Shaping a helical minibinder against ribosomal protein uS8

A tyrosine stands on a loop of small ribosomal subunit protein uS8 from Francisella tularensis, near a strand bearing a glutamate and a lysine. This surface is the target for a 66-residue minibinder. Every structure and every effect on binding described here is a computational prediction, not a measurement.

Target sequence: MSMQDPIADMFTRIRNGLSAEKEFVSVPFSKIKMEIANFLVNEGYIKSCSKGTTSMGHPSIEVELKYHAGAPVIEMIKRVSRPSLRIYKSHADLPKVYGGYGVAIVSTSKGLVSDRKARDLGVGGEIIGYVA

Starting binder: GLSEEELTRLFHKYIPIRRRLRREIREAKADPRVSIEEIRELIRQLDEVSAMIERIHDEWAELQAQ

Folding the sequences together gives this model.
């Protein structure tokens, strides 16, 4: 995982934490990562998120992972847009993730929204990633 | 490659299989009547299904980036 893509790093930490059945994972803080974490809470994929501090004193995001019936709620989380190749879609071109089972995280002029919300608002944006 | 519709169908086919295998392994480990060989076979099947699901996710995501 490259430090040139901190969002991909965040997604990897979440995947690894779920595989290890952890209750929490710590992610280095940034404004965009905090927005993504809040999005995941609002969509029901994680239990909570909060700002914290690492053992080294650096700001962090503490992500409380979510499980149902012994299985991770997040089945898939994938980075789409990359710093070297950004992916933008109009509201008309936004995908339904696995037929609507999952969501796309869309960065728009109205903030981070789901593909469904983006279509309702009539806005497109950068596809940050997919969650299902 | 496979179409988005085919990948979506495969996702919906294999996710329940992975969930079932996880449950079966958990139950088998708690049951002294289940042999270690049976548990190892279930783990092998879980690994195969998990690898397939990861390939589905990667290919599906690649199609969306086009």
């Amino acid at each position: 995982m490259s430090m040139q893509d901190p969002i991909a790093d965040m997604f990897t930490r979440i995947r690894n934490g779920l595989s290890a059945e952890k209750e929490f994972v710590s992610v280095p803080f940034s404004k965009i990562k905090m927005e993504i974490a809040n999005f995941l809470v609002n969509e029901g994929y994680i239990k909570s998120c909060s700002k914290g501090t690492t053992s080294m004193g650096h700001p962090s995001i503490e992500v409380e992972l979510k499980y149902h019936a012994g299985a991770p709620v997040i089945e898939m989380i994938k980075r789409v847009s990359r710093p070297s190749l950004r992916i933008y879609k109009s509201h008309a071109d936004l995908p339904k993730v696995y037929g609507g089972y999952g969501v796309a995280i869309v960065s728009t002029s109205k903030g981070l929204v789901s593909d469904r919300k983006a279509r309702d608002l009539g806005v497109g944006g950068e596809i940050i990633g997919y969650v299902a | 490659g496979l179409s988005e519709e085919e990948l979506t169908r495969l996702f919906h086919k294999y996710i329940p299989i992975r969930r079932r295998l996880r449950r079966e392994i958990r139950e088998a480990k708690a049951d002294p009547r289940v042999s270690i060989e049976e548990i190892r076979e279930l783990i092998r099947q879980l690994d195969e299904v998990s690898a397939m699901i990861e390939r589905i996710h990667d290919e599906w995501a690649e199609l969306q980036a086009q």

The binder's two helices surround target Tyr98 with Thr8, Phe11, Ile56, His57 and Trp60. Binder Arg18 and Arg19 pair with target Glu75, and binder Glu54 and Asp58 with target Lys78. Each design changes the baseline, meaning the best binder so far.

The first design changes isoleucine 15 to alanine, on the first helix, where isoleucine rests against target Glu75. No effect on affinity is expected, and the baseline stays. Alanine only grazes the glutamate while nearby contacts shift, suggesting that bulk here is dispensable.

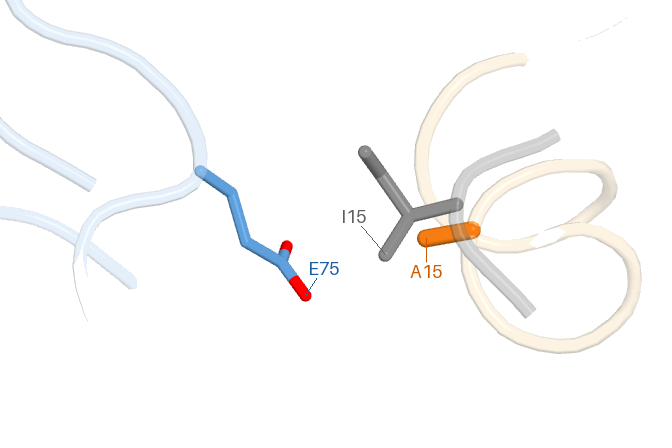
Isoleucine 15 to alanine beside target Glu75, with the old side chain gray, the new one orange and the target blue. Dashes in these pictures mark polar contacts in a single prediction; the text counts only contacts that most of the models share.

Histidine 12 to phenylalanine replaces a first-helix ring that hydrogen-bonds to the backbone of target Tyr98 and touches Tyr101. Judged against the baseline, the predicted hold is slightly firmer, and the change is kept. Phenylalanine gives up the hydrogen bond but still meets Tyr101, which may favor a less polar partner.

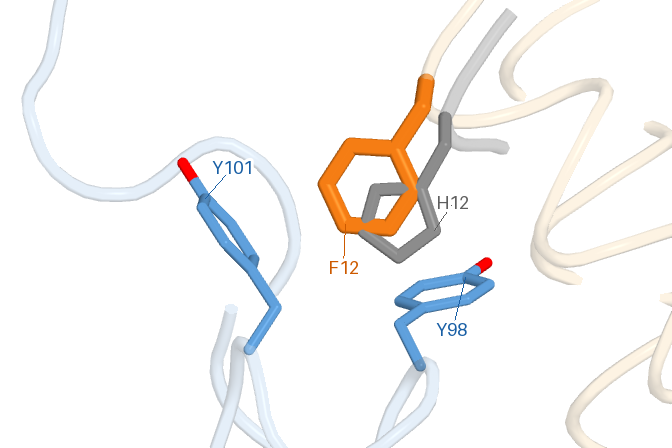
Histidine 12 to phenylalanine, with target Tyr98 and Tyr101.

Lysine 29 to arginine alters a first-helix residue with no lasting target contact. The variant shows essentially unchanged predicted binding and is set aside. Arginine just reaches target Glu21, perhaps too weakly to matter.

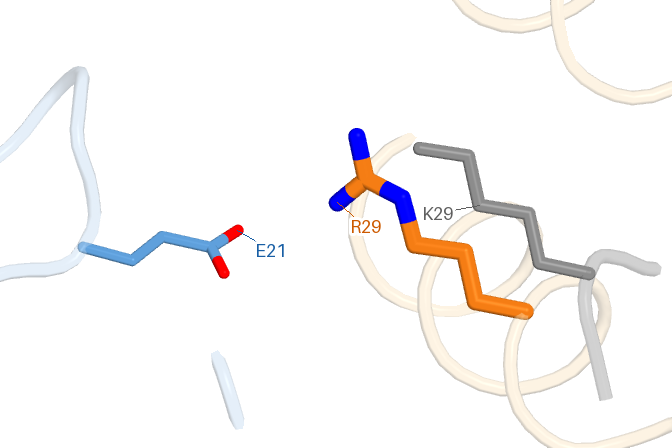
Lysine 29 to arginine, with target Glu21.

The next design combines threonine 8 to isoleucine, arginine 18 to serine, isoleucine 56 to methionine and glutamine 64 to serine. Thr8 and, faintly, Ile56 touch target Tyr98; Arg18 pairs with target Glu75, and Gln64 meets target Tyr130. The expected effect on affinity is severely detrimental, and the baseline stays. The binder cannot be placed reliably, and no single change can be blamed.

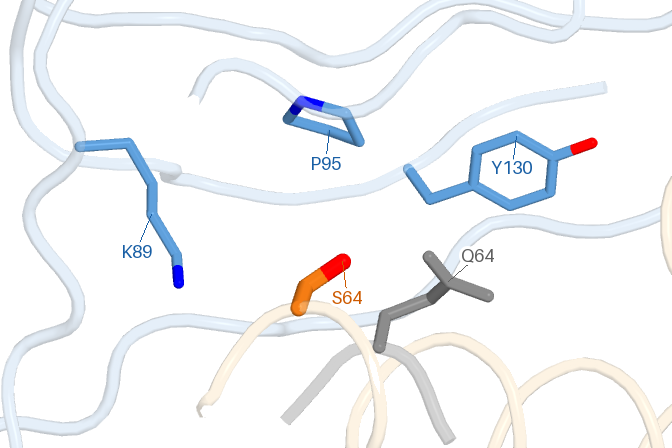
Glutamine 64 to serine, with target Lys89, Pro95 and Tyr130.

Tryptophan 60 to methionine replaces a second-helix ring lying against target Val97, Tyr98 and Tyr130. The modelled hold is looser than the baseline's, so tryptophan stays. The binding arrangement becomes uncertain; a narrow, flexible chain probably cannot cover what the broad ring does.

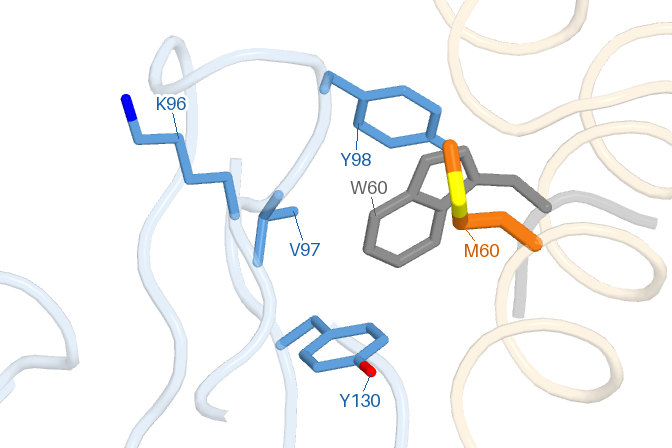
Tryptophan 60 to methionine, with target Lys96, Val97, Tyr98 and Tyr130.

Threonine 8 to alanine and alanine 61 to tryptophan alter residues that respectively touch target Tyr98 and skim target Lys78. The variant shows much poorer predicted binding and is dropped. No dependable placement emerges. Crowding by tryptophan or loss of the threonine contact could be responsible.

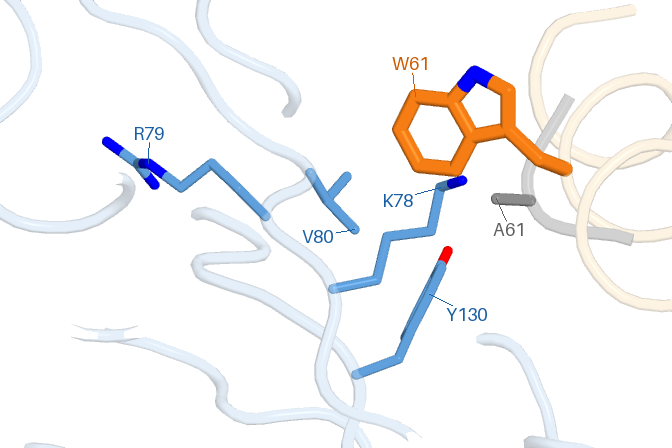
Alanine 61 to tryptophan, with target Lys78, Arg79, Val80 and Tyr130.

Arginine 22 to histidine changes a first-helix residue that touches target Pro72. The predicted effect on affinity is strongly beneficial, giving a new baseline. Histidine lies along target Gly70, Ala71 and Pro72 and hydrogen-bonds to the Gly70 backbone, while binder His57 gains a bond to the target Glu75 backbone. A compact ring seems to suit this loop, whose small residues leave its backbone accessible.

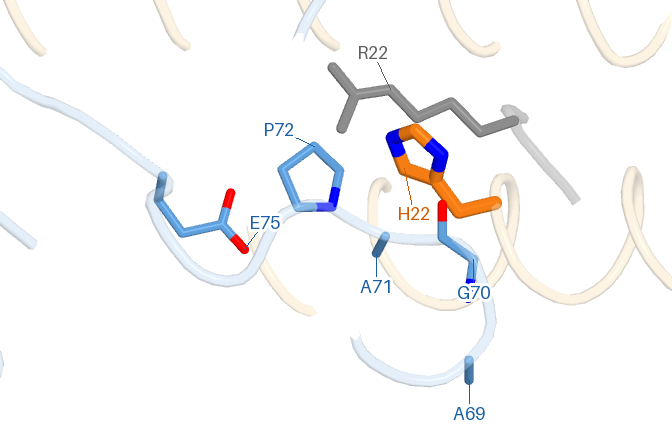
Arginine 22 to histidine, with target Ala69, Gly70, Ala71, Pro72 and Glu75.

Arginine 18 to histidine replaces a first-helix residue that engages both the charge and the backbone of target Glu75. Against the baseline, the computed hold is looser, and arginine stays. Histidine hydrogen-bonds to the glutamate, but the salt bridges from binder positions 18 and 19 disappear. Shorter reach and weaker charge are plausible causes.

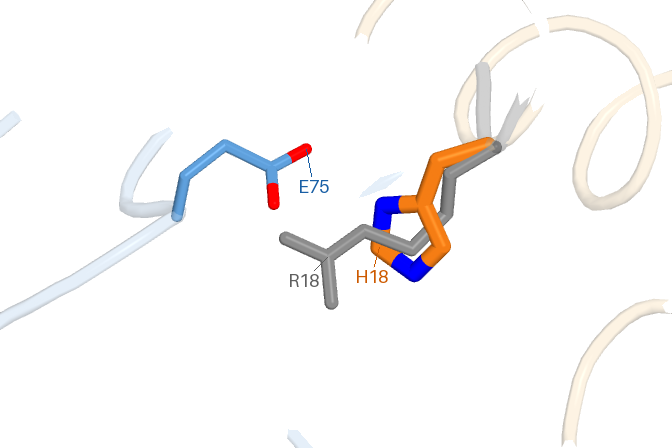
Arginine 18 to histidine, with target Glu75.

Another design joins isoleucine 15 to alanine, histidine 22 to phenylalanine, lysine 29 to arginine and glutamate 48 to alanine. Ile15 touches target Glu75 and His22 the target's Gly70 loop; the others lack stable contacts. The variant shows slightly better predicted binding, and all four changes are kept. Phenylalanine covers the loop without a hydrogen bond, and Arg29 pairs with target Glu21, although binder Arg18 loses its salt bridge. The credit cannot be divided.

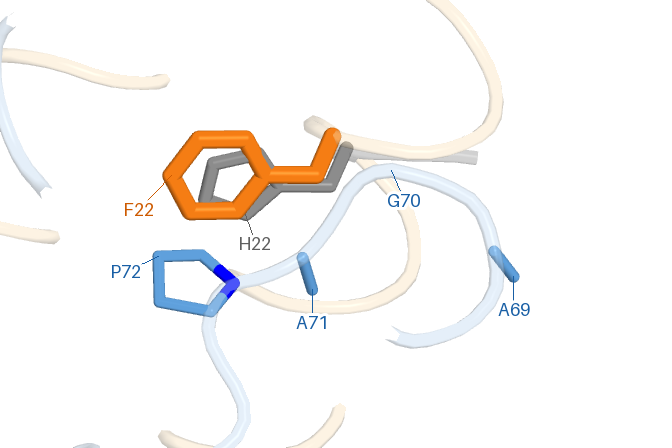
Histidine 22 to phenylalanine, with target Ala69, Gly70, Ala71 and Pro72.

Isoleucine 56 to tyrosine enlarges a second-helix residue at the fringe of target Tyr98. The expected effect on affinity is strongly detrimental, so isoleucine stays. Tyrosine finds no stable partner, and salt bridges to target Glu21 and Lys78 are lost. The ring may disturb how the helices sit.

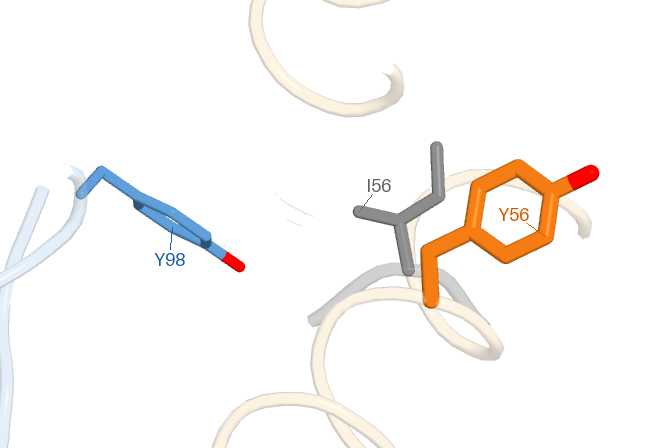
Isoleucine 56 to tyrosine, with target Tyr98.

Leucine 46 to lysine and glutamate 54 to methionine both fall on the second helix, where the leucine has no regular target partner and the glutamate pairs with target Lys78. The predicted hold is slightly firmer than the baseline's, and both carry forward. Lys46 hydrogen-bonds to target Ser19, while Met54 lies against target Arg15 and Lys78. Together these contacts appear to outweigh the lost salt bridge.

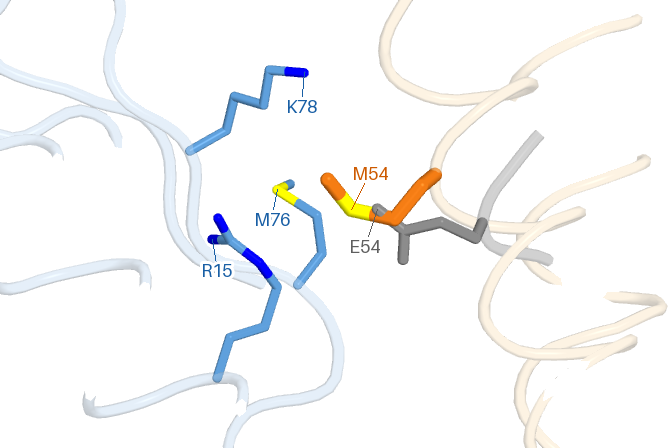
Glutamate 54 to methionine, with target Arg15, Met76 and Lys78.

Isoleucine 36 to arginine and glutamate 59 to glutamine alter second-helix residues without persistent target contacts. The variant shows slightly better computed binding and becomes the baseline. Neither new residue engages the target, so contacts do not explain the gain.

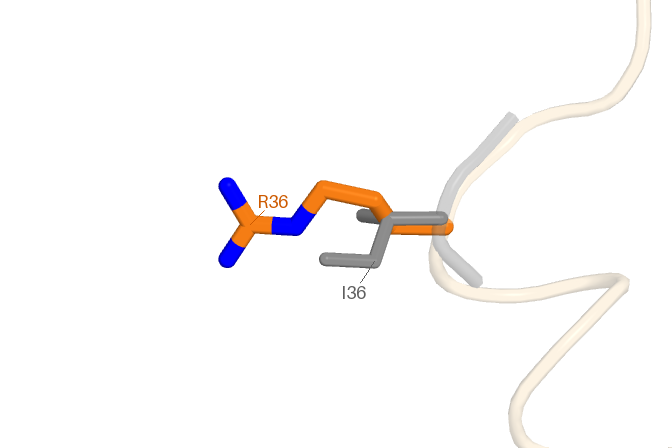
Isoleucine 36 to arginine, with no target residue near enough to draw.

Alanine 15 to histidine puts a ring where alanine only brushes target Glu75. The predicted effect on affinity is detrimental, and alanine stays. Histidine hydrogen-bonds to Glu75 and touches target Tyr101, but binder Phe22 loses target Ser19 and Glu21. The local gain may cost a better fit farther along the helix.

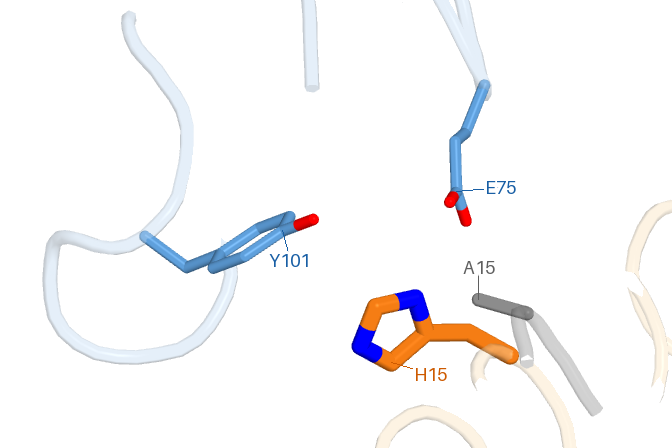
Alanine 15 to histidine, with target Glu75 and Tyr101.

Next come phenylalanine 12 to methionine, arginine 26 to histidine, methionine 54 to phenylalanine and histidine 57 to lysine. On the target, the old residues respectively meet Tyr98 and Tyr101; Glu21 and Gly70; Arg15 and Lys78; and Met76, Lys78, Tyr98 and Tyr130. The modelled hold is far looser, and the baseline stands. The complex is too uncertain to reveal which change does the damage.

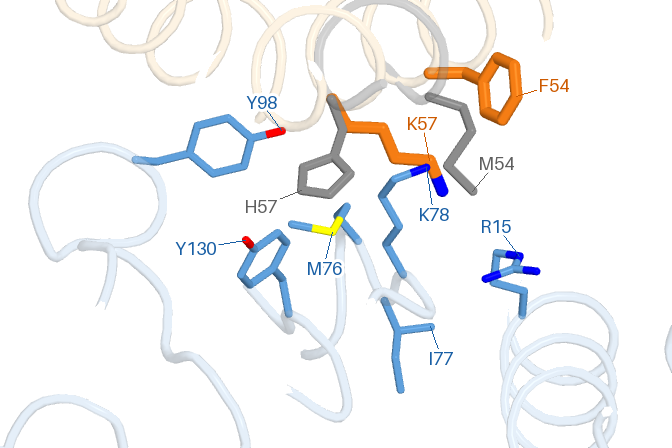
Histidine 57 to lysine and methionine 54 to phenylalanine, with target Arg15, Met76, Lys78, Tyr98 and Tyr130.

Isoleucine 53 to asparagine changes a second-helix residue in marginal contact with target Glu75. The variant shows slightly better predicted binding and is adopted. Asparagine hydrogen-bonds to the glutamate, and its amide is probably a better neighbor for that charge than a hydrocarbon.

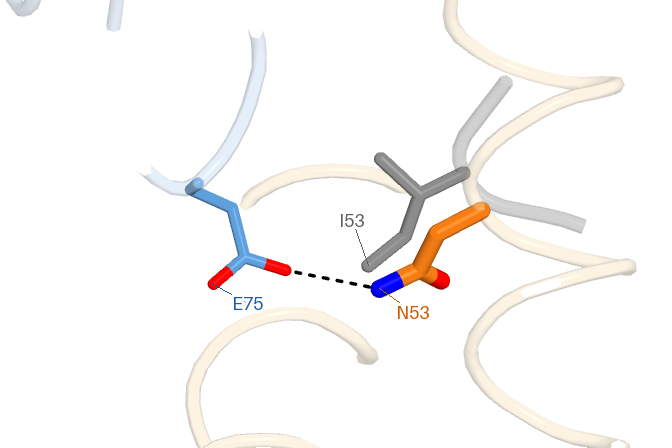
Isoleucine 53 to asparagine, with target Glu75.

Phenylalanine 12 to arginine, alanine 15 to isoleucine, methionine 54 to glutamate and isoleucine 56 to leucine alter contacts with target Tyr101, Glu75, Arg15 and, marginally, Tyr98, respectively. The expected effect on affinity is detrimental, and none is kept. Ile15 and Leu56 make closer contact and Glu54 pairs with target Lys78, but Arg12 only skims the tyrosines. Losing the aromatic ring is one possible cause.

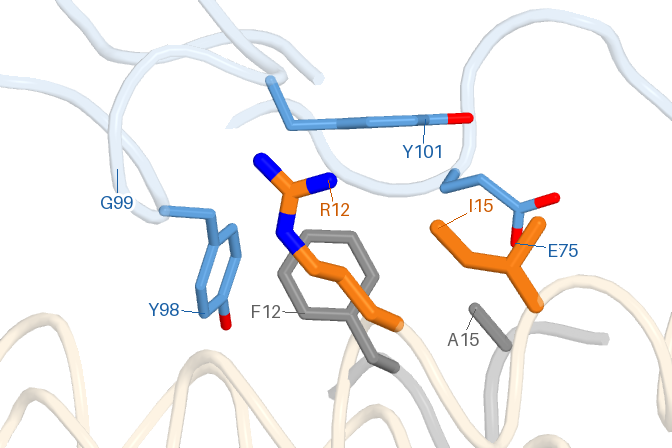
Phenylalanine 12 to arginine and alanine 15 to isoleucine, with target Glu75, Tyr98, Gly99 and Tyr101.

Phenylalanine 22 to tyrosine accompanies lysine 46 to arginine. The phenylalanine touches target Glu21, Ala71 and Pro72, and the lysine bonds to the target Ser19 backbone. Judged against the baseline, the predicted hold is looser, and both are dropped. Those contacts survive, and Arg46 adds a salt bridge to Glu21, so the contacts leave the decline unexplained.

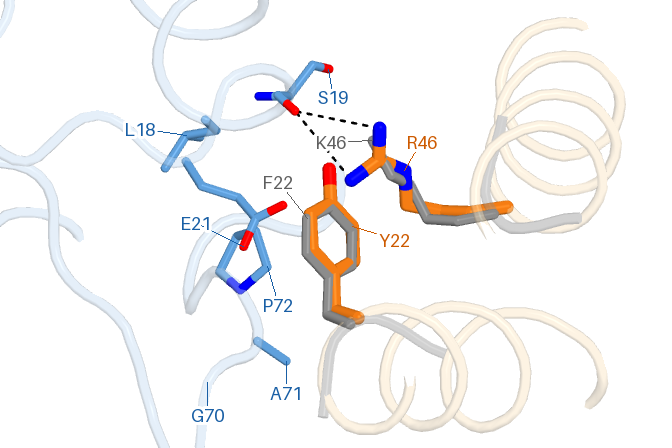
Phenylalanine 22 to tyrosine and lysine 46 to arginine, with target Ser19, Glu21, Ala71 and Pro72.

A further design combines threonine 8 to serine, phenylalanine 11 to leucine, alanine 15 to isoleucine and histidine 57 to phenylalanine. Together the old residues cover target Glu75, Met76, Tyr98 and Tyr101. The variant shows far poorer predicted binding and is discarded. Phe57 spreads more widely but lacks histidine's hydrogen bond to target Tyr98, while Leu11 loses target Glu75 and Tyr101. Either loss could contribute.

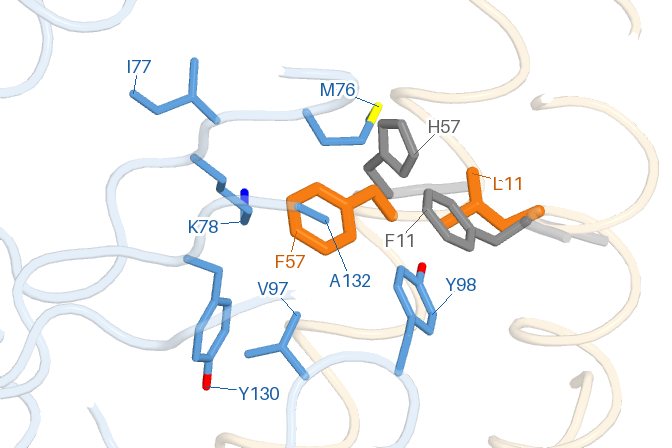
Histidine 57 to phenylalanine and phenylalanine 11 to leucine, with target Met76, Lys78, Val97, Tyr98 and Tyr130.

Phenylalanine 22 to tyrosine now accompanies aspartate 47 to threonine. The phenylalanine meets target Glu21, Ala71 and Pro72, while the aspartate grazes target Ser19. No effect on affinity is expected, and the baseline stays. Tyrosine covers target Gly70 through Pro72, and threonine makes no lasting contact. Tyrosine thus seems tolerable, hinting that Arg46 hurt the earlier pairing.

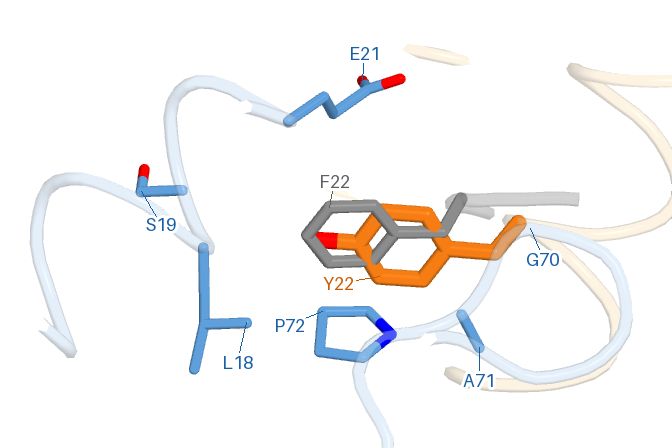
Phenylalanine 22 to tyrosine, with target Glu21, Gly70, Ala71 and Pro72.

The best design overall is the baseline established by isoleucine 53 to asparagine, with far better predicted binding than the start. It also carries Phe12, Ala15, Phe22, Arg29, Arg36, Lys46, Ala48, Met54 and Gln59.

Final binder: GLSEEELTRLFFKYAPIRRRLFREIREARADPRVSREEIRELIRQKDAVSAMNMRIHDQWAELQAQ

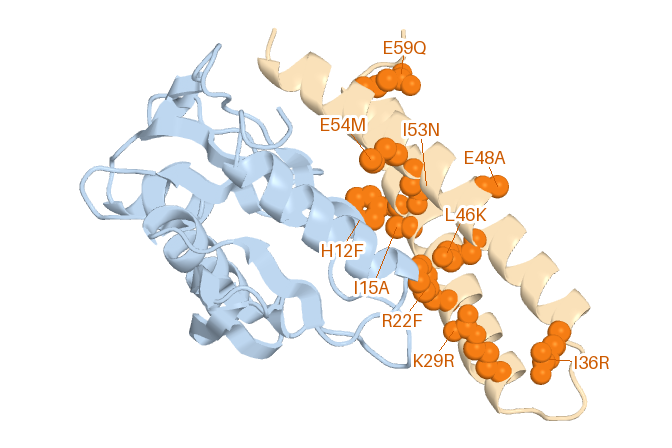
The final complex, with the target pale blue, the binder pale orange and side chains that differ from the start as orange spheres.

The predictions favor a binder that surrounds target Tyr98, Tyr101 and Tyr130 with rings: phenylalanines at 11 and 12, a hydrogen-bonding histidine at 57 and tryptophan at 60, with Thr8 alongside. They also favor a ring at binder position 22 against target Gly70 through Pro72, the site of the largest single gain. Target Glu75 is best served by arginine at 18, asparagine at 53 and no more than alanine is needed at 15. At the edge, binder Arg29, Lys46 and Met54 meet target Glu21, Ser19 and Arg15, though each is adopted only alongside other changes.

The predictions disfavor histidine at binder position 15 or 18, tyrosine at 56, methionine at 60, and the combinations that rework several contacts around target Tyr98 at once. A new contact does not by itself improve predicted binding, so each is best judged by what happens across the whole interface.